The binder covers a surface of the DUF302 domain-containing protein from Chitinophaga where helices, strands and loops meet. A largely hydrophobic loop runs through this site, bordered by small and polar helix residues and by several charged side chains.

Target sequence: MKTDKINTVIDQPFEQVLTAARKAIVNNGFLLLHEINPQAILASHQIVIGPIRQLLFFHPAYMQQLLQADPNAVIEVPLKLVLREVDDHSTAVTYSDPVLQLQDYSGLETLGSELSQRVTALLKELL

The binder is a nanobody (VHH) of 126 residues, with the starting sequence: QVQLQESGGGLVQPGGSLRLSCAASGFTFSYTTMYWVRQAPEKGLEWVSTISHSGEDKYYKDSVKGRFTVSRDNAKNTLYLQMNSLKPEDAAQYYCAKLYPHPFIMKISTGPSFYRGQGTQVTVSS

Here is the predicted structure of the unmutated complex.
């Protein structure tokens, strides 16, 4: 079984990592398309959890490249970064490696590599 | 060491108001999501409200929405709960709380665990 999920822990509080992640997404050539707030959703159903945020991001130029090569790969996008509070001073960051997400689609090796490089650069901006 | 001390409880008539306070120390309050929970006799611990680090996000149990307001003063390390239009079913021991840390890979098998203080009693005469 392959895993394309990468997990890391950043030694900073949740709100600081969230703010940095929003900036890093834009700085690395993406649009921040949507945020999903599981904490808020579960609270509306009377379920208590700590902070989690899902950041959905991509770019129309990348979508155009993807559609020209293999439209069946649309299910793999937008890319997603998941932030979860571990404690007062640390935040878990989880994402999927775009190289592995796209490796089984025709003509997407170059795009997969470029996206992986940009996501790696994005994560390096998170301290 | 995490320390939480609740105050402001008391006896009120139905429809009355109380303001609870919680003094916090031993952790970085301004980076910590805070919770109000309560426990009535012969009942388990019940979630009441959540407030984010900055106070920008606030969540409430449905039965208290519109009547209770959570707030915080990060400069004073203090959490508040304004309770208006109190009902007999609101009578309980009230606690301010923070979640225990969850290890990166540990399963959560029994729901959230809280650090909490000794609580403050709210009694609503019927």
């Amino acid at each position: 079984m392959k895993t394309d999920k990468i997990n890391t822990v950043i030694d900073q509080p949740f709100e600081q990592v969230l703010t940095a992640a929003r900036k890093a997404i834009v700085n690395n050539g993406f649009l921040l398309l949507h945020e999903i707030n599981p904490q808020a959703i579960l609270a509306s159903h009377q379920i208590v959890i700590g902070p989690i945020r899902q950041l959905l991001f991509f770019h129309p130029a990348y979508m155009q490249q993807l559609l020209q090569a293999d439209p069946n790969a649309v299910i793999e996008v937008p890319l997603k970064l998941v932030l979860r509070e571990v404690d007062d001073h640390s935040t878990a960051v989880t994402y999927s490696d775009p190289v592995l997400q796209l490796q089984d689609y025709s003509g997407l090796e170059t795009l997969g590599s470029e996206l992986s490089q940009r996501v790696t650069a994005l994560l390096k901006e998170l301290l | 060491q995490v320390q939480l001390q609740e105050s402001g409880g008391g006896l009120v008539q139905p429809g009355g108001s109380l303001r609870l306070s919680c003094a916090a120390s031993g952790f970085t309050f301004s980076y910590t999501t805070m919770y109000w929970v309560r426990q009535a006799p012969e009942k388990g611990l019940e979630w009441v409200s959540t407030i984010s680090h900055s106070g920008e996000d606030k969540y409430y149990k449905d039965s208290v929405k519109g009547r209770f307001t959570v707030s915080r003063d990060n400069a004073k390390n203090t959490l508040y709960l304004q309770m208006n239009s109190l009902k007999p079913e609101d009578a309980a021991q009230y606690y301010c709380a923070k979640l225990y840390p969850h290890p990166f890979i540990m399963k959560i098998s029994t729901g959230p665990s809280f650090y909490r203080g000794q609580g403050t009693q709210v009694t609503v005469s019927s």

Residues are numbered sequentially along each chain, not by an antibody scheme. All structures and changes in binding described here are computed predictions, and none has been checked by experiment.

Modeling suggests that, upon the CDR1 substitution T32Y, the binder loses affinity relative to the starting design. Neither sequence can be placed reliably on the target, so no contact accounts for the cost of exchanging a small threonine for a bulky tyrosine.

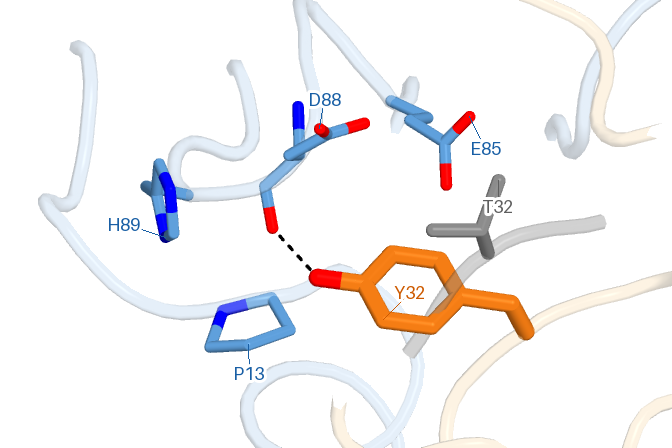
T32Y is shown with the old side chain in gray, the new one in orange, and target residues Pro13, Glu85, Asp88 and His89 in blue. Here and below, any dashes link polar atoms that lie close in one sampled model; the description keeps to bonds found in a majority of the models.

The predicted outcome of Y31R, also in CDR1, is a loss of binding. An aromatic ring gives way to a flexible, positively charged side chain, but the binding mode remains too uncertain to say why this matters.

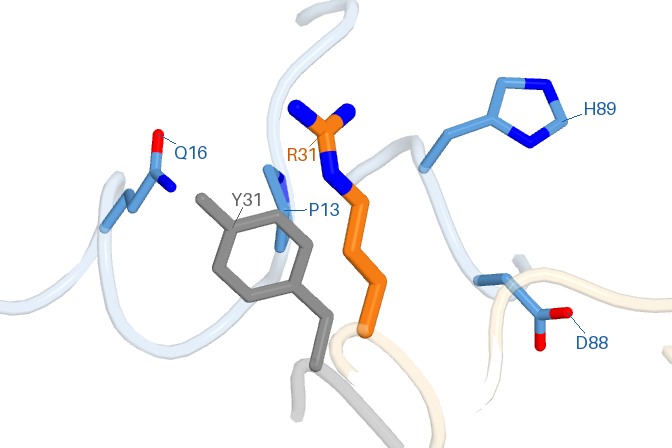
Y31R is shown with target residues Pro13, Gln16, Asp88 and His89.

If T28A is engineered into CDR1, the target is expected to find the binder a looser partner. Alanine lacks the hydroxyl and branching of threonine, although neither feature can be tied to a contact.

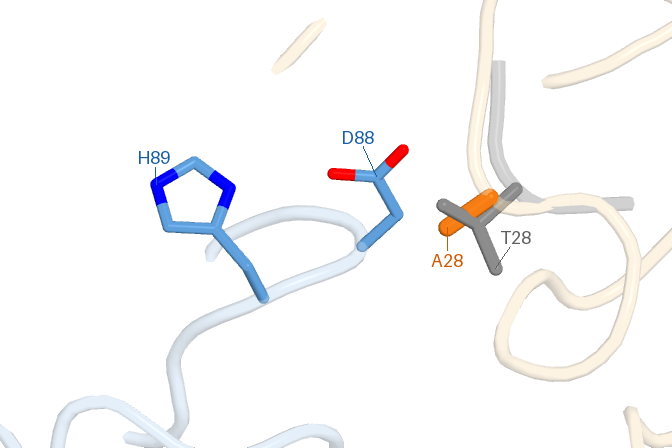
T28A is shown with Asp88 and His89 of the target.

Modeling suggests that Y59V, in CDR2, lowers affinity. Valine has neither the broad ring nor the hydrogen-bonding group of tyrosine, and the binder still has no settled position on the target.

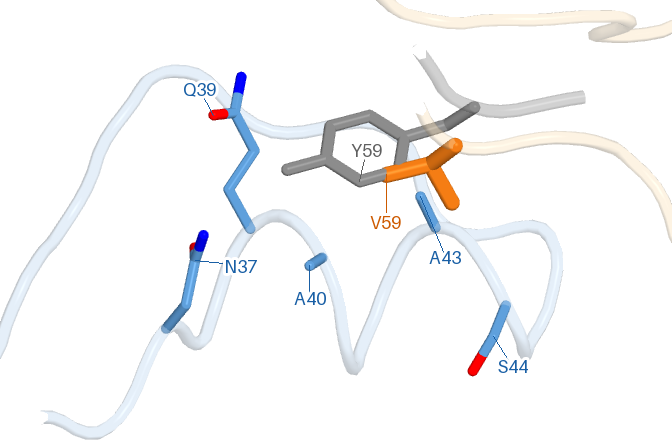
Y59V is shown with target residues Asn37, Gln39, Ala40, Ala43 and Ser44.

The computed outcome of Y31L is a loss of binding. Both a charged and an aliphatic replacement thus fall short of binder Tyr31, which may reflect a preference for the aromatic ring, though there is no dependable structure to support this.

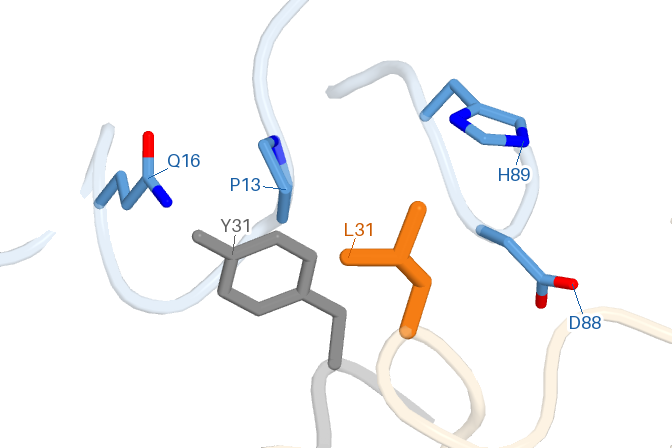
Y31L is shown with target residues Pro13, Gln16, Asp88 and His89.

With F104W engineered into CDR3, the binder is predicted to be an essentially unchanged partner. The larger ring does not resolve how the two proteins meet, and Phe104 is kept.

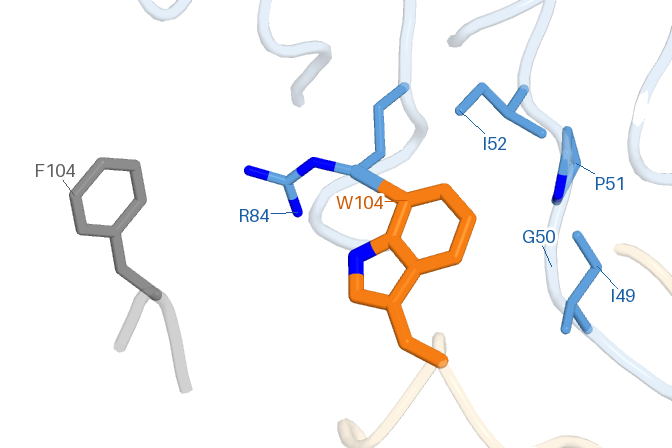
F104W is shown with target residues Ile49, Gly50, Pro51, Ile52 and Arg84, the old binder being laid onto the new pose.

Modeling suggests that, upon H53R in CDR2, the binder loses affinity. Arginine adds length and a positive charge, but its surroundings cannot be assigned with confidence.

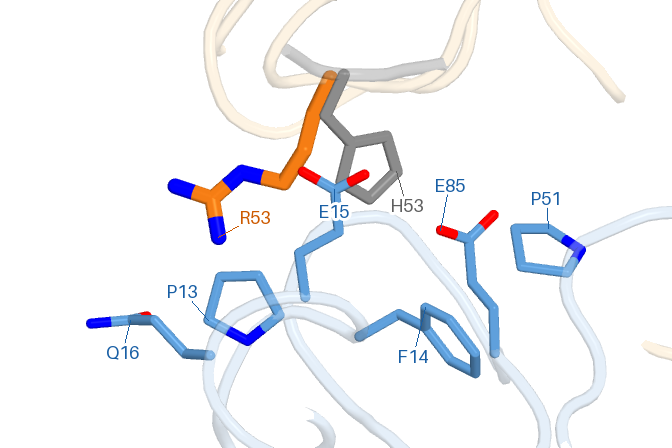
H53R is shown with target residues including Phe14, Glu15, Pro51 and Glu85.

The predicted outcome of T28M is weaker binding. Like the smaller alanine, the longer methionine fares worse than threonine at this CDR1 position, for reasons the uncertain models do not reveal.

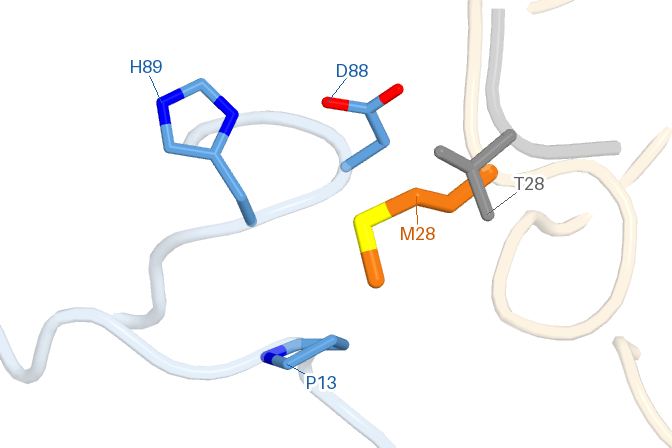
T28M is shown with target residues Pro13, Asp88 and His89.

If F104L is introduced, the target is expected to find the binder much the same partner. Phenylalanine, tryptophan and leucine, all sizeable and hydrophobic, appear interchangeable at this CDR3 position while the binder lacks a defined orientation. The substitution is not kept.

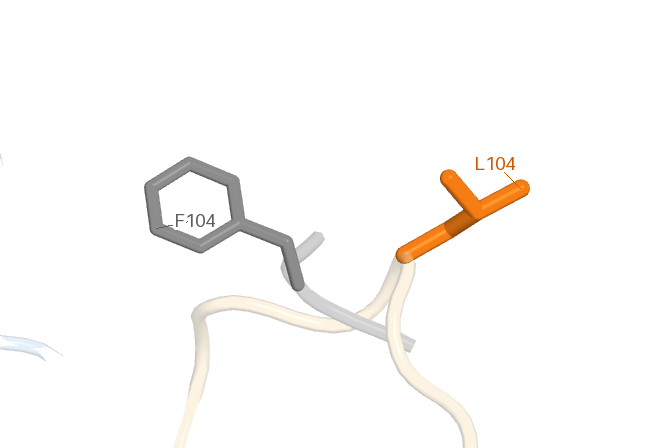
F104L is shown with the old binder laid onto the new pose and no target residue near enough to be drawn.

Modeling suggests that L99P, in CDR3, reduces affinity. Proline restricts the backbone and removes an amide hydrogen, which could disturb the loop, but no reliable contacts are available to test that idea.

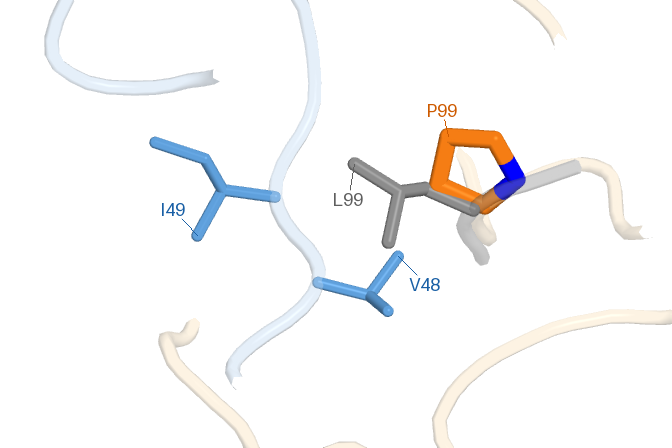
L99P is shown with target Val48 and Ile49, the old binder being superimposed on the new pose.

The computed outcome of T50L, in CDR2, is a loss of binding. A small polar residue becomes larger and hydrophobic, and the complex remains poorly defined. The starting sequence is still the best design so far.

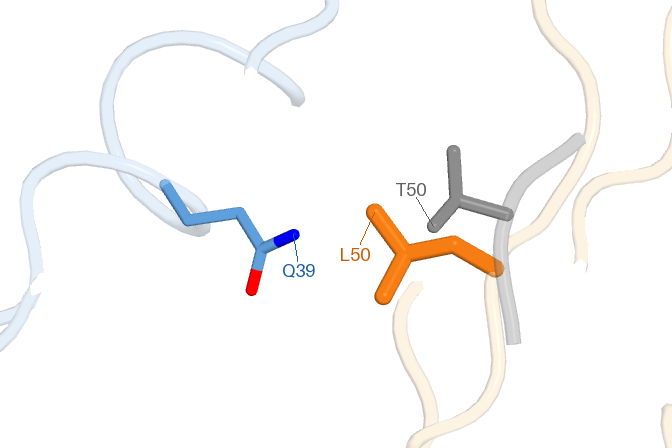
T50L is shown with Gln39 of the target.

If H53S is engineered into CDR2, the target is predicted to find the binder a far tighter partner. Whereas the His53 design could not be placed, this one adopts a defined pose, in which binder Ser53 hydrogen-bonds to target Glu15 through both its side chain and its backbone.

Arginine at the same position is unfavorable even though its charge would complement a glutamate. Size therefore seems to matter more than charge here: a short hydroxyl side chain probably lets CDR2 approach the carboxylate closely. H53S is carried forward.

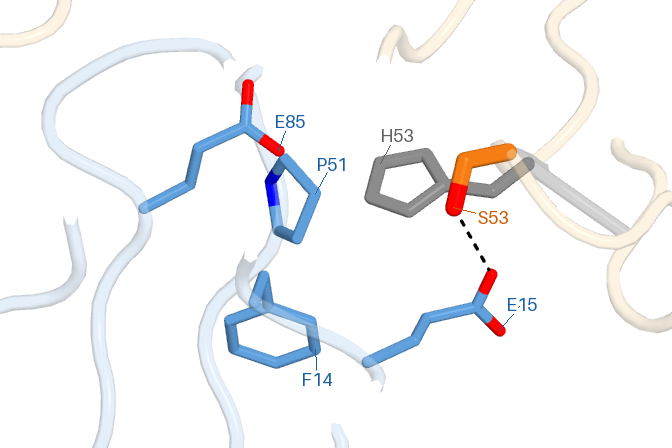
H53S is shown with target residues Phe14, Glu15, Pro51 and Glu85.

Modeling suggests that, upon adding Y35H in CDR1, the binder gains a great deal of affinity over the H53S design. Both tyrosine and histidine rest against target Val48, so the local contact does not explain the gain.

The differences lie elsewhere. Binder Leu99 and Phe104 now lie against target Ile49, and Phe104 forms a backbone-to-backbone hydrogen bond with target Gly50. Meanwhile, binder Thr32 gives up its packing against target Asp88, and binder Asp62 loses its hydrogen bonds to target Gln46. The smaller ring may allow the nanobody to shift and seat CDR3 along the hydrophobic loop. The design with H53S and Y35H becomes the best so far.

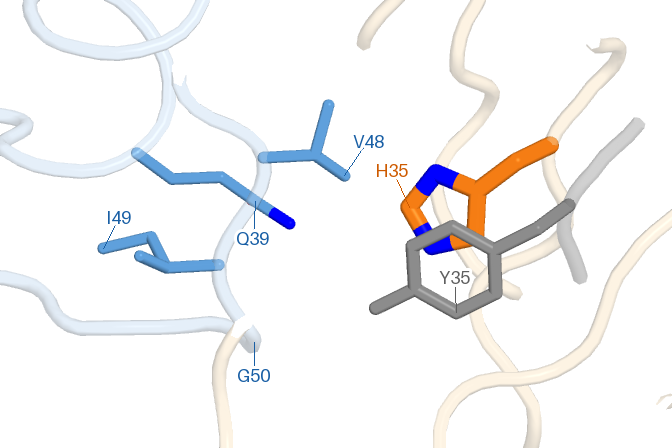
Y35H is shown with target residues Gln39, Val48, Ile49 and Gly50.

The predicted outcome of I105N, in CDR3, is a large loss of binding. Binder Ile105 nestles against target Ile47 and Ile49, whereas asparagine makes no lasting contact. The neighboring Phe104 also loses its hydrogen bond to target Gly50 and its packing against Gly50 and Pro51, and a new contact between binder Phe114 and target Val48 does not compensate. A polar amide is probably a poor match for these aliphatic side chains, and Ile105 is retained.

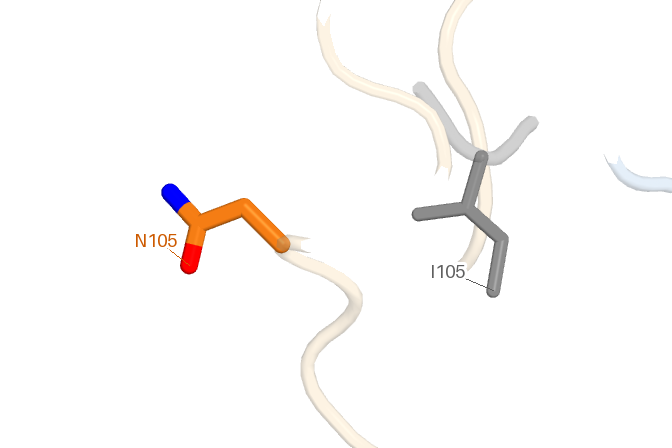
I105N is shown with the old binder laid onto the new pose and no target residue within drawing distance.

If K98V is engineered into CDR3, the binder is expected to be a far looser partner. Binder Lys98 forms a salt bridge with target Asp88, while the short, neutral valine has no stable hold on the target. Also lost are the hydrogen bond from binder Thr32 to Asp88, the backbone hydrogen bond from binder Ser53 to target Glu15, and the contact of binder Pro101 with target Asp87. The salt bridge thus appears to help position the surrounding loops, and Lys98 stays.

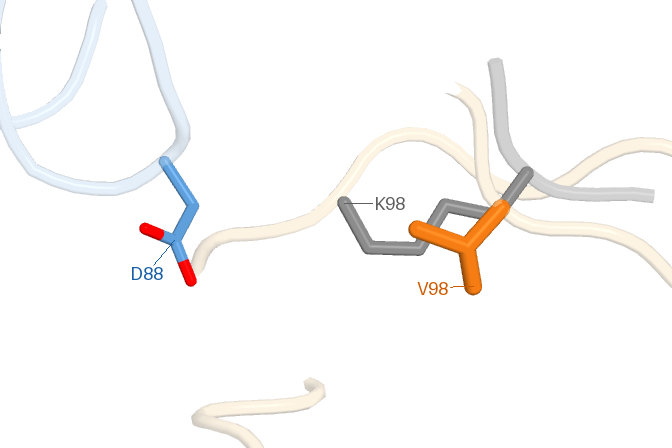
K98V is shown with Asp88 of the target.

Modeling suggests that, upon F104S, the binder suffers a large drop in affinity. In the best design so far, Phe104 touches target Ile49, Gly50, Pro51, Ile52, Arg84 and Glu85, and its backbone bonds to that of Gly50. Serine only grazes Arg84, and binder Met106 loses both its packing and its backbone hydrogen bond with target Val48.

Hydrophobic bulk probably holds this part of CDR3 against the target loop. That reading fits the neutral results for tryptophan and leucine, although those were obtained before the binder had a defined pose. Phe104 is kept.

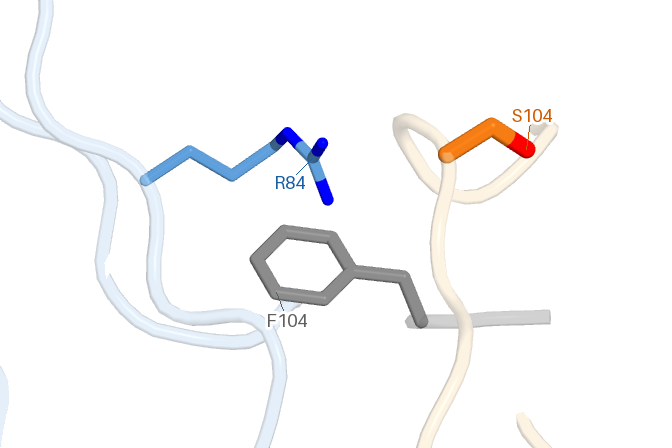
F104S is shown with target Arg84, the old binder being laid onto the new pose.

The predicted outcome of L99R, in CDR3, is a gain in binding. Binder Leu99 contacts target Ile49, whereas arginine lies against Gly50 and forms a salt bridge with Glu85. The backbone hydrogen bond from binder Ser53 to target Glu15 is lost, as are the contacts of binder Phe104 with target Pro51 and Glu85, but the new charge pair appears to outweigh them. Arginine offers both a nonpolar stem and a charged tip, a combination that leucine and proline lack. L99R is carried forward.

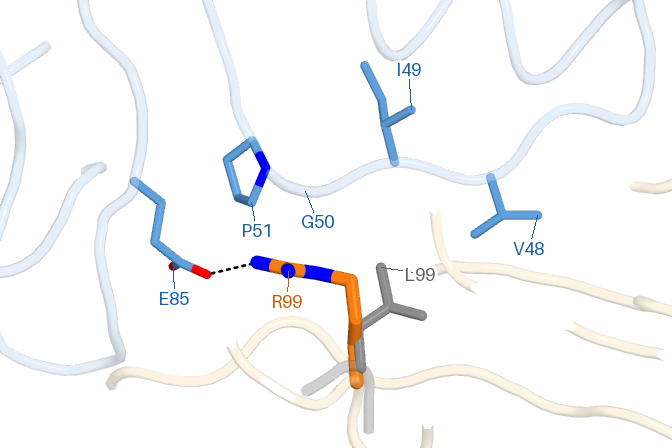
L99R is shown with target residues Val48, Ile49, Gly50, Pro51 and Glu85.

The best design overall combines Y35H, H53S and L99R. It is predicted to bind far better than the starting design, and its interface is modeled with confidence.

Final sequence: QVQLQESGGGLVQPGGSLRLSCAASGFTFSYTTMHWVRQAPEKGLEWVSTISSSGEDKYYKDSVKGRFTVSRDNAKNTLYLQMNSLKPEDAAQYYCAKRYPHPFIMKISTGPSFYRGQGTQVTVSS

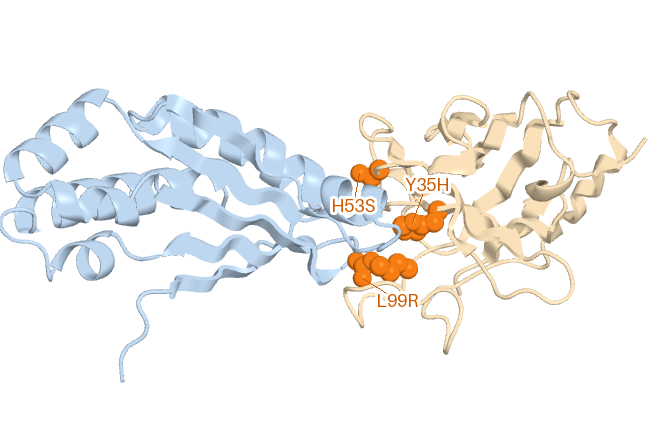
The whole final complex is shown with the target in pale blue, the binder in pale orange, and the side chains that differ from the start as orange spheres.

The predictions favor a binder that lays hydrophobic CDR3 residues along the target segment from Val48 to Ile52. Binder Phe104 and Ile105 pack against Ile49, while the backbones of Phe104 and Met106 pair with those of target Gly50 and Val48. Long, positive side chains suit the nearby acidic residues, with binder Lys98 meeting target Asp88 and binder Arg99 meeting target Glu85. Target Glu15 is served by small hydrogen-bond donors, binder Ser52, Ser53 and Ser54, and histidine is preferred to tyrosine at binder position 35.

Around this core, binder Tyr31 rests on target Pro13, Asp88 and His89, and binder Thr32 hydrogen-bonds to Asp88. Binder Tyr59 bonds to target Asn37 and covers Gln39, Ala40 and Ala43. The binder's framework Trp47 contacts target Ala43, Gln46 and Val48, and binder Asp57 pairs with target Arg53 despite lying near the like charge of Glu15, though neither binder position was varied.

The predictions argue most strongly against small or polar replacements for binder Phe104 and Ile105, against removing the charge at position 98, and against bulky residues at position 53. They also disfavor proline at position 99 and the replacements tried at positions 28, 31, 32, 50 and 59, although those comparisons come without a reliable structural explanation.